How does an antibody grip a surface where acidic and basic side chains lie interspersed with small nonpolar patches? That is the problem posed by this site on a cupin domain-containing protein, built mostly of strands with some adjoining loops. Covering a charge here means taking away its water, a cost that the new interface has to repay.

The target sequence is: MDSISLTQLADEQLAAARSSNSGRAAHTVHGGHDHPLRQTVIALAKGHELSEHHTPGETTLQVLRGHVRLATADDAWEGKTGDLLVVPRDRHGLQAIDDSVVMLTVLADS

The starting binder is an antibody Fv: VH: QVQLVQSGAEVKKPGASVKVSCKAFGYTNIDDATHWVRQAPGQGLEWVGWILPSDGDTNYAQKFQGRVTMTRDTSISTAYMELSRLRSDDTAVYYCARLDPKTLVLAIWGQGTMVTVSS VL: DIQMTQSPSSVSASVGDRVTIACRASESVDYELNWYQQRPGKAPQLLIYAADRLYSGVPSRFSGSGSGTDFTLTINSLQPEDFATYYCQQSYVYPRTFGGGTKLEIK

Predicted complex (target, then binder):
Amino acid sequence: MDSISLTQLADEQLAAARSSNSGRAAHTVHGGHDHPLRQTVIALAKGHELSEHHTPGETTLQVLRGHVRLATADDAWEGKTGDLLVVPRDRHGLQAIDDSVVMLTVLADS
Amino acid sequence: QVQLVQSGAEVKKPGASVKVSCKAFGYTNIDDATHWVRQAPGQGLEWVGWILPSDGDTNYAQKFQGRVTMTRDTSISTAYMELSRLRSDDTAVYYCARLDPKTLVLAIWGQGTMVTVSS
Amino acid sequence: DIQMTQSPSSVSASVGDRVTIACRASESVDYELNWYQQRPGKAPQLLIYAADRLYSGVPSRFSGSGSGTDFTLTINSLQPEDFATYYCQQSYVYPRTFGGGTKLEIK
Repeated sequence: MDSISLTQLADEQLAAARSSNSGRAAHTVHGGHDHPLRQTVIALAKGHELSEHHTPGETTLQVLRGHVRLATADDAWEGKTGDLLVVPRDRHGLQAIDDSVVMLTVLADS
Repeated sequence: QVQLVQSGAEVKKPGASVKVSCKAFGYTNIDDATHWVRQAPGQGLEWVGWILPSDGDTNYAQKFQGRVTMTRDTSISTAYMELSRLRSDDTAVYYCARLDPKTLVLAIWGQGTMVTVSS
Repeated sequence: DIQMTQSPSSVSASVGDRVTIACRASESVDYELNWYQQRPGKAPQLLIYAADRLYSGVPSRFSGSGSGTDFTLTINSLQPEDFATYYCQQSYVYPRTFGGGTKLEIK
């Protein structure tokens, strides 16, 4: 059995994001070419954003820390620590209203 | 539709200051930063910085640190950029811009404010 | 700061031509590369974002490609309204930086 502390990983990734020119850091918790289930922890420093992207499959976003806004063509969602969103298949962008850490879980299309 | 309307053209002498306003009309997210970008005559575009309207936090390009101050008045949906100790090479059109809330890229631009610095 | 280098600085072309414009970043910007069109006396207008995404309302004759450090804007079958200056811009780090521009002129 393999385990990871998401709380400790969130701390590490947010520190990395704050010291990075891009204001971002990411760590793959589970995934790879042969794994349809993929989980990635993403840290974003306050005022930074990720541009609109498609996901390769069914996706959820869990807010581990902070306050984020997810935007699609038709809608926007704001989430705080402890919130979970079932992400629409539409293009979406992610904005950090405060220093934030999220976990994306993707069931990749084959 | 979100629209950004800027204050009128300014003529200043070297050493003076200028304050440009940018008023948002229509629906906007108050958490979206207002960016400022300038363009000297016949030249390319240069990012100056941004201000977050929610708390007034700022991020300035290093070139402008110590000379630029960005402020906002959320009650009238207006952002301001003030540039001090003006030099002739500060002559430019100054644009405000905001993210399109759907794509999170700079797509909503003001009409620009010409600032001319001459003795 | 990430320097953005555009080439060519100007190009002459005829209506109906295909034009390509190159943009090179001094460091990787992943896919965070945008393209703007600017007409004289007007603000920039977004054409392409995230390297290859067409902004709403932009004609499909515009397309973008590339990742990392090398990017291309392509205009297929030029129209009279396409004669303008084009800028690339990275949104990967602050400060945001723009290419020097490419002026597209009628031949």

Every structure and binding outcome that follows is computed, not measured. Binder residues are marked heavy or light, and numbering runs sequentially along each chain, not by an antibody scheme. Each candidate is built on, and compared with, the best design so far, called the reference. The starting Fv holds that role until a candidate outranks it.

## Light 53 in CDR-L2

Which is predicted to bind more tightly, light Arg53→Gln or the reference? Neither; they look equivalent. The arginine rests against target Arg91, placing like charges close together. Glutamine keeps that contact without the charge, so relieving the repulsion appears insufficient by itself. The reference stays.

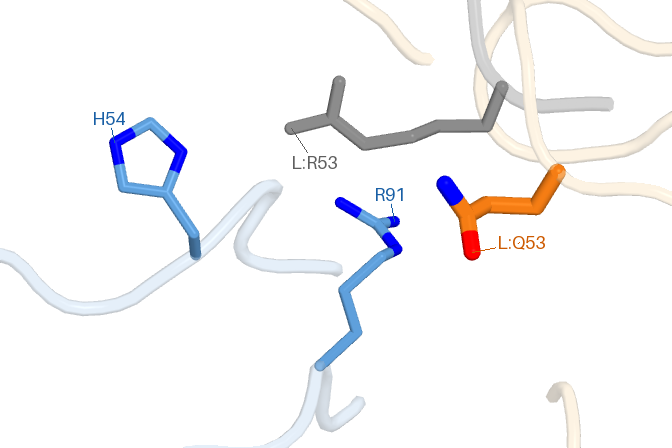
Light Arg53→Gln near target His54 and Arg91, with the old side chain gray, the new one orange and target residues blue. These views use one predicted model apiece and draw its polar contacts as dashes; the description keeps to bonds found in a majority of the models.

## Light 96 in CDR-L3

Is light Arg96→Met deleterious to predicted binding? Yes, it is. Arginine forms a salt bridge with target Glu49, which neutral methionine cannot do. The candidate cannot be placed reliably on the target, so the loss of that pairing is an inferred cause.

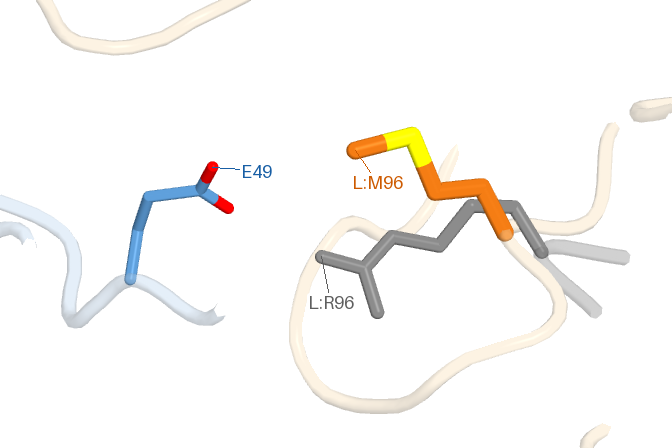
Light Arg96→Met beside target Glu49.

## Heavy 31 in CDR-H1

Does heavy Asp31→Met raise, lower or preserve predicted binding? It preserves it. The aspartate touches target Ile97 and sits near the like charge of target Glu78. Methionine might seem a better neighbor for both, but its placement is uncertain and no advantage emerges. Aspartate remains.

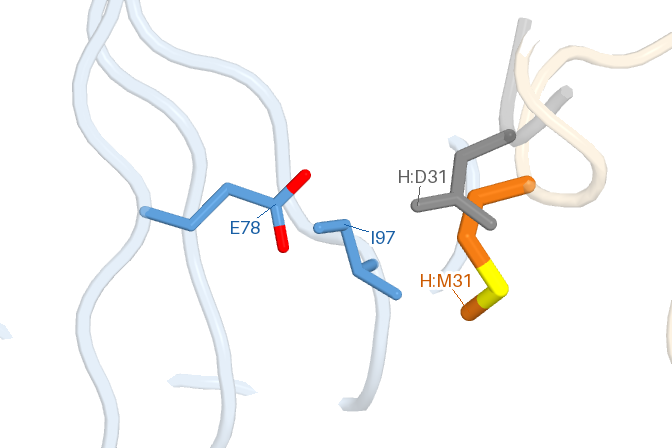
Heavy Asp31→Met with target Glu78 and Ile97.

## Light 94 in CDR-L3

Set light Tyr94→Pro against the reference: which should bind more tightly? The reference does, in the prediction. Tyrosine lies against target His48. Proline removes the aromatic ring and constrains the backbone, and without a dependable model of this complex, either could be responsible.

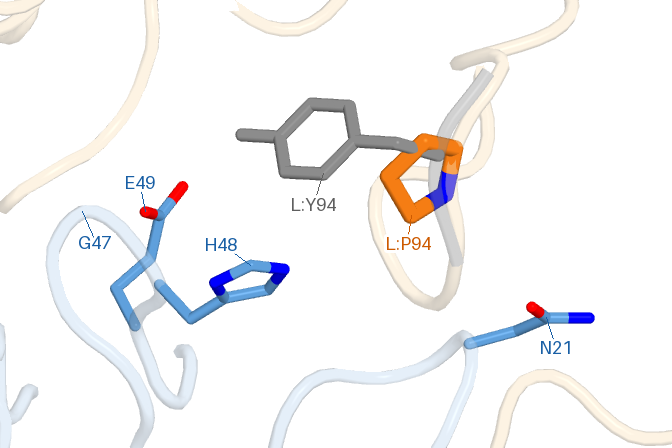
Light Tyr94→Pro among target Asn21, Gly47, His48 and Glu49.

## Heavy 55 and light 32

Is heavy Asp55→Ser + light Glu32→Trp expected to harm binding? Yes, the pair ranks worse. Heavy Asp55 makes a salt bridge with target Lys46, while light Glu32 pairs with target Arg24 and hydrogen bonds to target Ser51. Losing the acids or adding a bulky ring could hurt, but the new geometry is unresolved and neither mutation can be singled out.

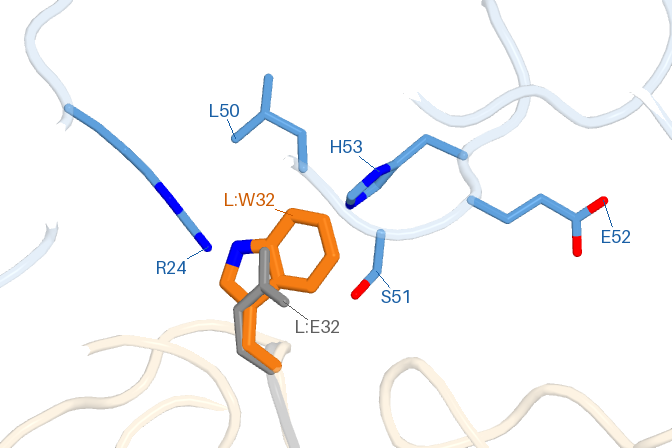
Light Glu32→Trp, laid onto the earlier design's pose, with target Arg24, Leu50, Ser51, Glu52 and His53.

## Histidine at light 96

What does light Arg96→His do to predicted binding: raise, lower or preserve it? It lowers it. Histidine is shorter than arginine and mostly uncharged at neutral pH. No trustworthy pose emerges, but together with the methionine result, this suggests that target Glu49 needs a positive partner with enough reach.

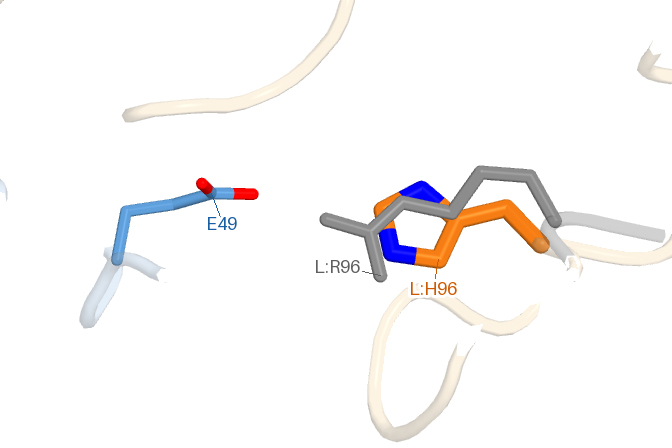
Light Arg96→His beside target Glu49.

## Light 52 and 53

Which has the stronger computed binding, light Asp52→Ser + light Arg53→Lys or the reference? They come out about level. Light 52 has no consistent target contact as either residue. The lysine gives up arginine's contact with target Arg91 and only grazes target Glu52, while heavy Asp32 loses its hydrogen bond to target Gln95. These shifts apparently matter little or offset each other, and neither mutation is kept.

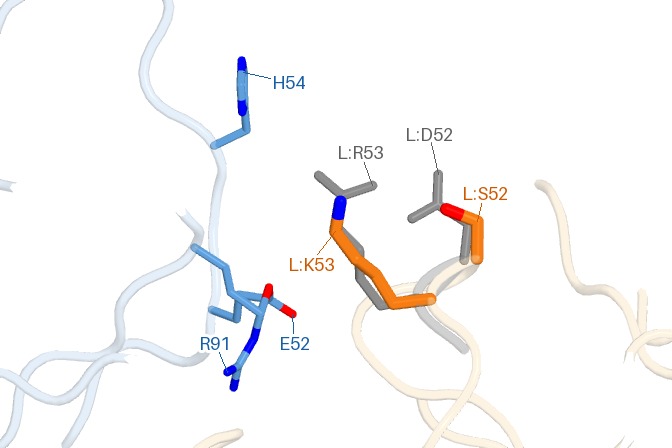
Light Asp52→Ser + light Arg53→Lys near target Glu52, His54 and Arg91.

## Heavy 32 and light 93

Is heavy Asp32→Arg + light Val93→Pro deleterious? Yes, predicted binding weakens. Heavy Asp32 forms a salt bridge with target Arg69 and a hydrogen bond with target Gln95, and light Val93 rests on target Asn21 and Ser22. Arginine would set one positive charge against another, while proline could distort CDR-L3. Both explanations remain conjecture, since the mutations come together and the bound arrangement is unclear.

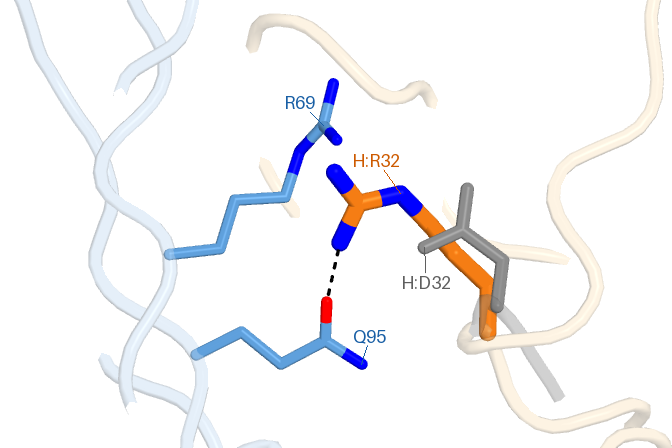
Heavy Asp32→Arg with target Arg69 and Gln95.

## Light 91 in CDR-L3

Does light Ser91→Gln strengthen, weaken or preserve modelled binding? It preserves it. Serine only brushes target Arg24, whereas glutamine makes a backbone hydrogen bond with that residue and also hydrogen bonds to target Glu49. Perhaps these bonds merely repay the cost of taking polar groups out of water. Serine stays.

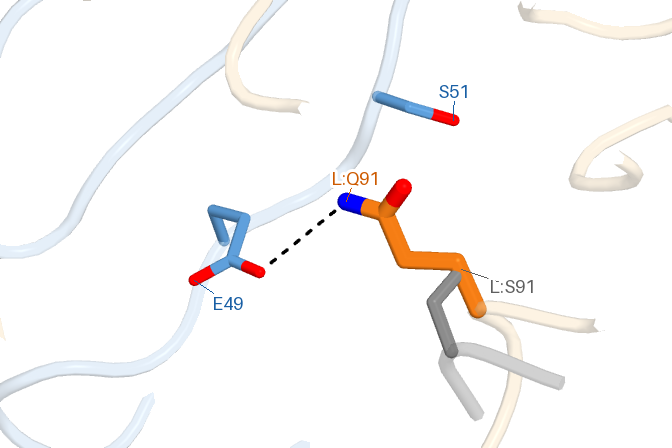
Light Ser91→Gln near target Glu49 and Ser51.

## Light 32 in CDR-L1

Compare light Glu32→Asp with the reference: which is predicted to hold the target more tightly? Neither has the edge. The shorter acid retains the salt bridge to target Arg24 and the hydrogen bond to target Ser51, so either length seems to serve. The reference keeps glutamate.

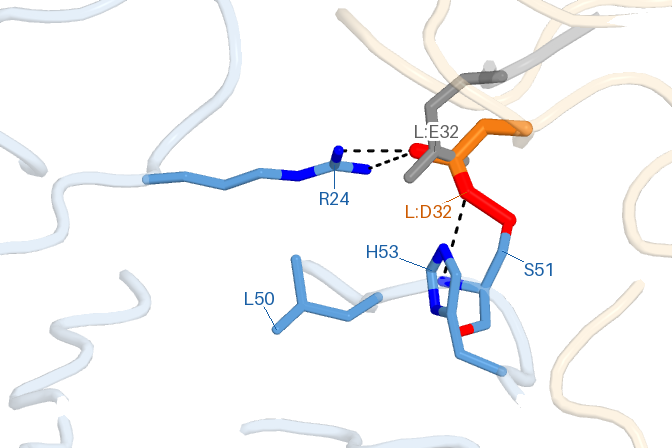
Light Glu32→Asp with target Arg24, Leu50, Ser51 and His53.

## Serine at heavy 102

Is heavy Lys102→Ser detrimental to computed binding? Yes, it ranks below the reference. This CDR-H3 lysine lies against target Ala73 and hydrogen bonds to its backbone. Serine is probably too short to do the same, although there is no reliable structure to confirm it.

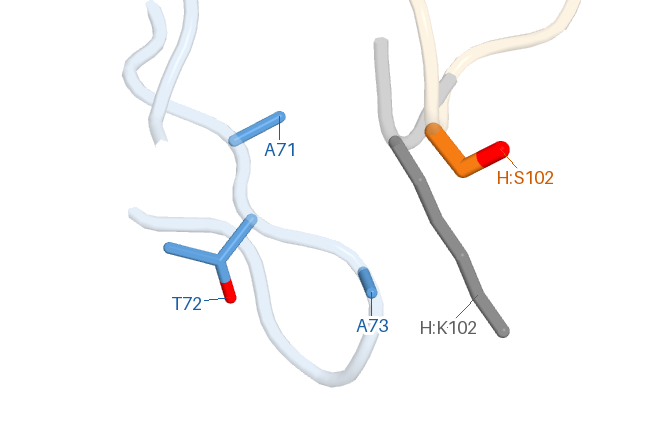
Heavy Lys102→Ser beside target Ala71, Thr72 and Ala73.

## Histidine at heavy 102

Does heavy Lys102→His raise, lower or preserve predicted binding? It raises it. The hydrogen bond moves from the backbone of target Ala73 to that of Thr72, and packing spreads from Ala73 to include target Thr72 and Asp75. A polar ring plausibly covers this turn better than a flexible lysine or a small serine. This candidate becomes the reference.

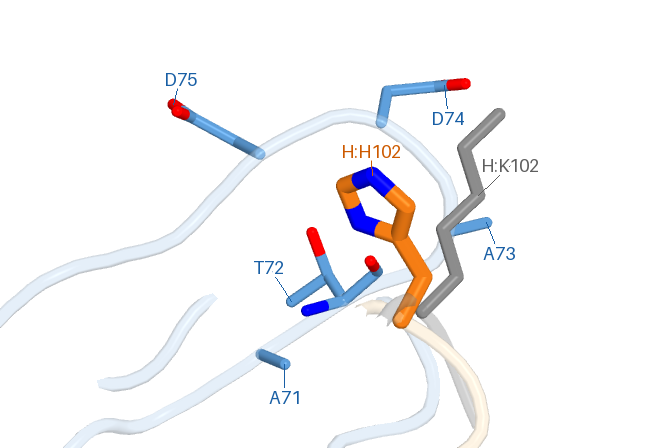
Heavy Lys102→His with target Ala71, Thr72, Ala73, Asp74 and Asp75.

## Heavy 31 and light 53

Which is expected to bind more tightly, heavy Asp31→Tyr + light Arg53→Leu or the reference? The candidate, by a wide margin. Tyrosine keeps the contact with target Ile97 and extends to target His67. Leucine lies against target Arg91 without arginine's repelling charge.

Elsewhere, heavy Asp57 settles against target Lys46, heavy Thr103 gains a backbone hydrogen bond with target Arg91, and light Asp52 hydrogen bonds to target His53. Light Glu32 loses its bonds to target Arg24 and Ser51, and heavy Leu104 leaves target Leu94.

Since removing either charge alone, with methionine or glutamine, changes little, side-chain shape or the combination may be what counts. The credit cannot be divided, and both mutations pass into the reference.

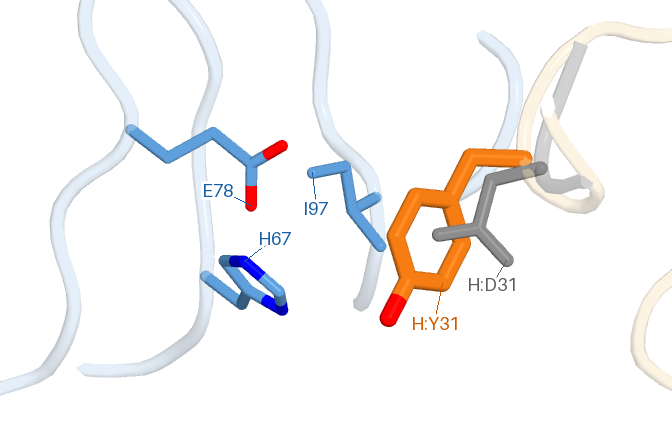
Heavy Asp31→Tyr with target His67, Glu78 and Ile97.

## Heavy 52 and light 49

Is heavy Leu52→Ile + light Tyr49→Trp deleterious to predicted binding? Yes, it is. Isoleucine touches target Lys46 as leucine does, but at framework position light 49, tryptophan loses tyrosine's contact with target Arg91 and finds no lasting substitute.

Heavy His102 also leaves target Asp75, and backbone hydrogen bonds disappear between heavy Thr103 and target Arg91 and between light Tyr92 and target Arg24. Regained bonds, heavy Asp32 to target Gln95 and light Glu32 to target Arg24, apparently do not compensate. The larger ring may disturb the fit, but it is not tested alone.

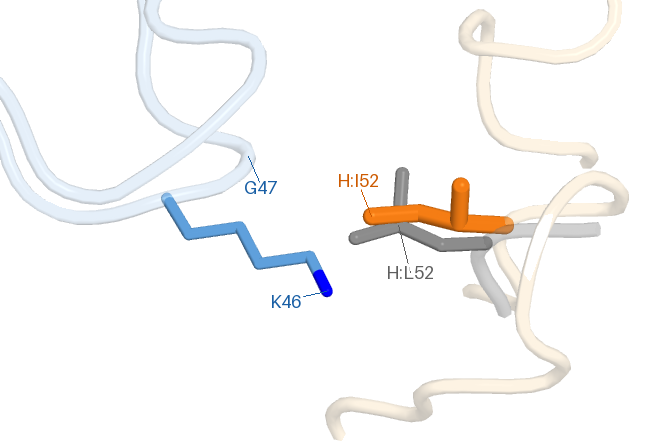
Heavy Leu52→Ile beside target Lys46 and Gly47.

## Heavy 99 in CDR-H3

Does heavy Leu99→Asp increase, decrease or maintain computed binding? It decreases it sharply. Leucine sits against target Glu49, the partner of light Arg96. Aspartate would replace nonpolar cover with a negative charge beside that acid. Repulsion and the cost of burial are likely causes, though the candidate's pose is uncertain.

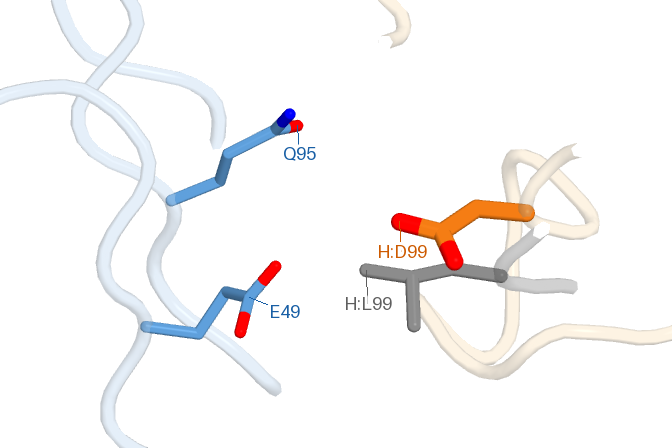
Heavy Leu99→Asp with target Glu49 and Gln95.

## Light 93 in CDR-L3

Between light Val93→Ala and the reference, which binds more tightly in the model? They look alike. Valine touches target Ser22 in the current reference, and alanine touches both Asn21 and Ser22. Light Tyr92 also meets target Ser22, heavy Leu104 returns to target Leu94, and light Glu32 regains its salt bridge with target Arg24. The added contacts do not explain the unchanged ranking, and valine is retained.

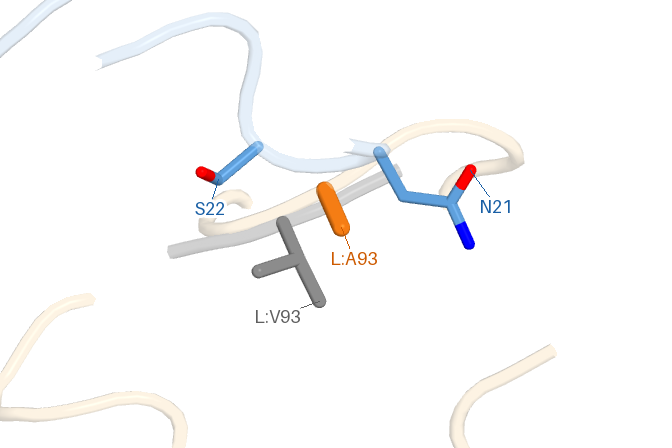
Light Val93→Ala beside target Asn21 and Ser22.

## Heavy 33 in CDR-H1

Is heavy Ala33→Phe deleterious to binding? No; it is predicted to be advantageous. Alanine makes no stable contact, whereas phenylalanine reaches target Lys46, Gly47, Gln95 and Ile97, presumably filling unused space.

Around it, heavy Asn29 gains a hydrogen bond to target Glu78, heavy Asp32 recovers its salt bridge with target Arg69, and heavy Trp50 meets target Lys46 as heavy Leu52 withdraws. Heavy Pro101 and Thr103 lose backbone hydrogen bonds with target Arg69 and Arg91, respectively. The mutation is carried forward.

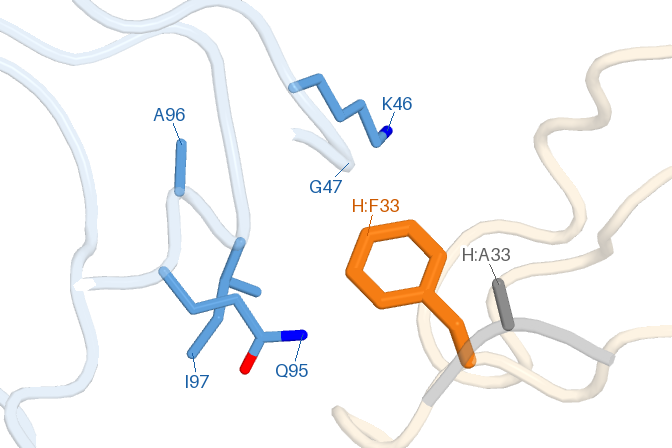
Heavy Ala33→Phe among target Lys46, Gly47, Gln95, Ala96 and Ile97.

## What does this target want?

The best design overall carries heavy Asp31→Tyr + heavy Ala33→Phe + heavy Lys102→His + light Arg53→Leu. Its predicted binding is far better than that of the starting Fv, and its interface is modelled with confidence.

Its sequence is: VH: QVQLVQSGAEVKKPGASVKVSCKAFGYTNIYDFTHWVRQAPGQGLEWVGWILPSDGDTNYAQKFQGRVTMTRDTSISTAYMELSRLRSDDTAVYYCARLDPHTLVLAIWGQGTMVTVSS VL: DIQMTQSPSSVSASVGDRVTIACRASESVDYELNWYQQRPGKAPQLLIYAADLLYSGVPSRFSGSGSGTDFTLTINSLQPEDFATYYCQQSYVYPRTFGGGTKLEIK

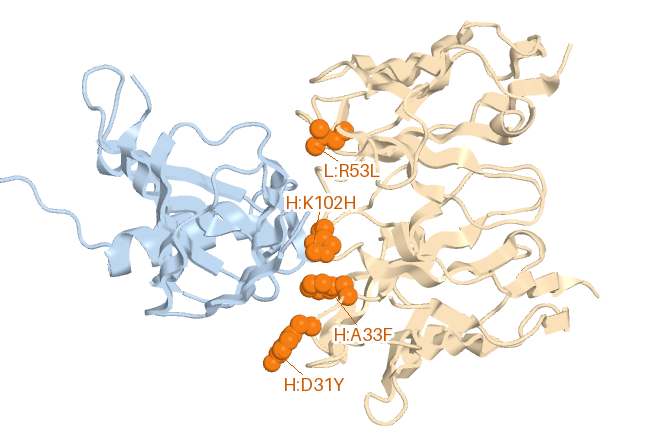
The whole final complex, with the target pale blue, the binder pale orange and side chains that differ from the start as orange spheres.

The predictions favor rings where they broaden contact: phenylalanine at heavy 33 against target Lys46, Gly47, Gln95 and Ile97, and histidine at heavy 102 along target Thr72 to Asp75. They also favor, as a pair, tyrosine at heavy 31 on target His67 and Ile97 and leucine at light 53 on target Arg91.

Target Glu49 appears best served by arginine at light 96 and nonpolar leucine at heavy 99, with light Tyr94 covering neighboring target His48. Acids at heavy 32, 55 and 57 meet target Arg69 and Lys46, although their separate contributions are untested. There is more latitude at light 32, which accepts either acid, at light 91, which accepts serine or glutamine, and at light 93, which accepts valine or alanine.

What should be avoided? The predictions argue most strongly against an acid at heavy 99, and also against losing the charge at light 96, shrinking heavy 102 to serine or putting proline at light 94. Simply removing a like charge or adding hydrogen bonds need not help. What they favor is broader, well-fitted packing around an intact salt bridge to target Glu49.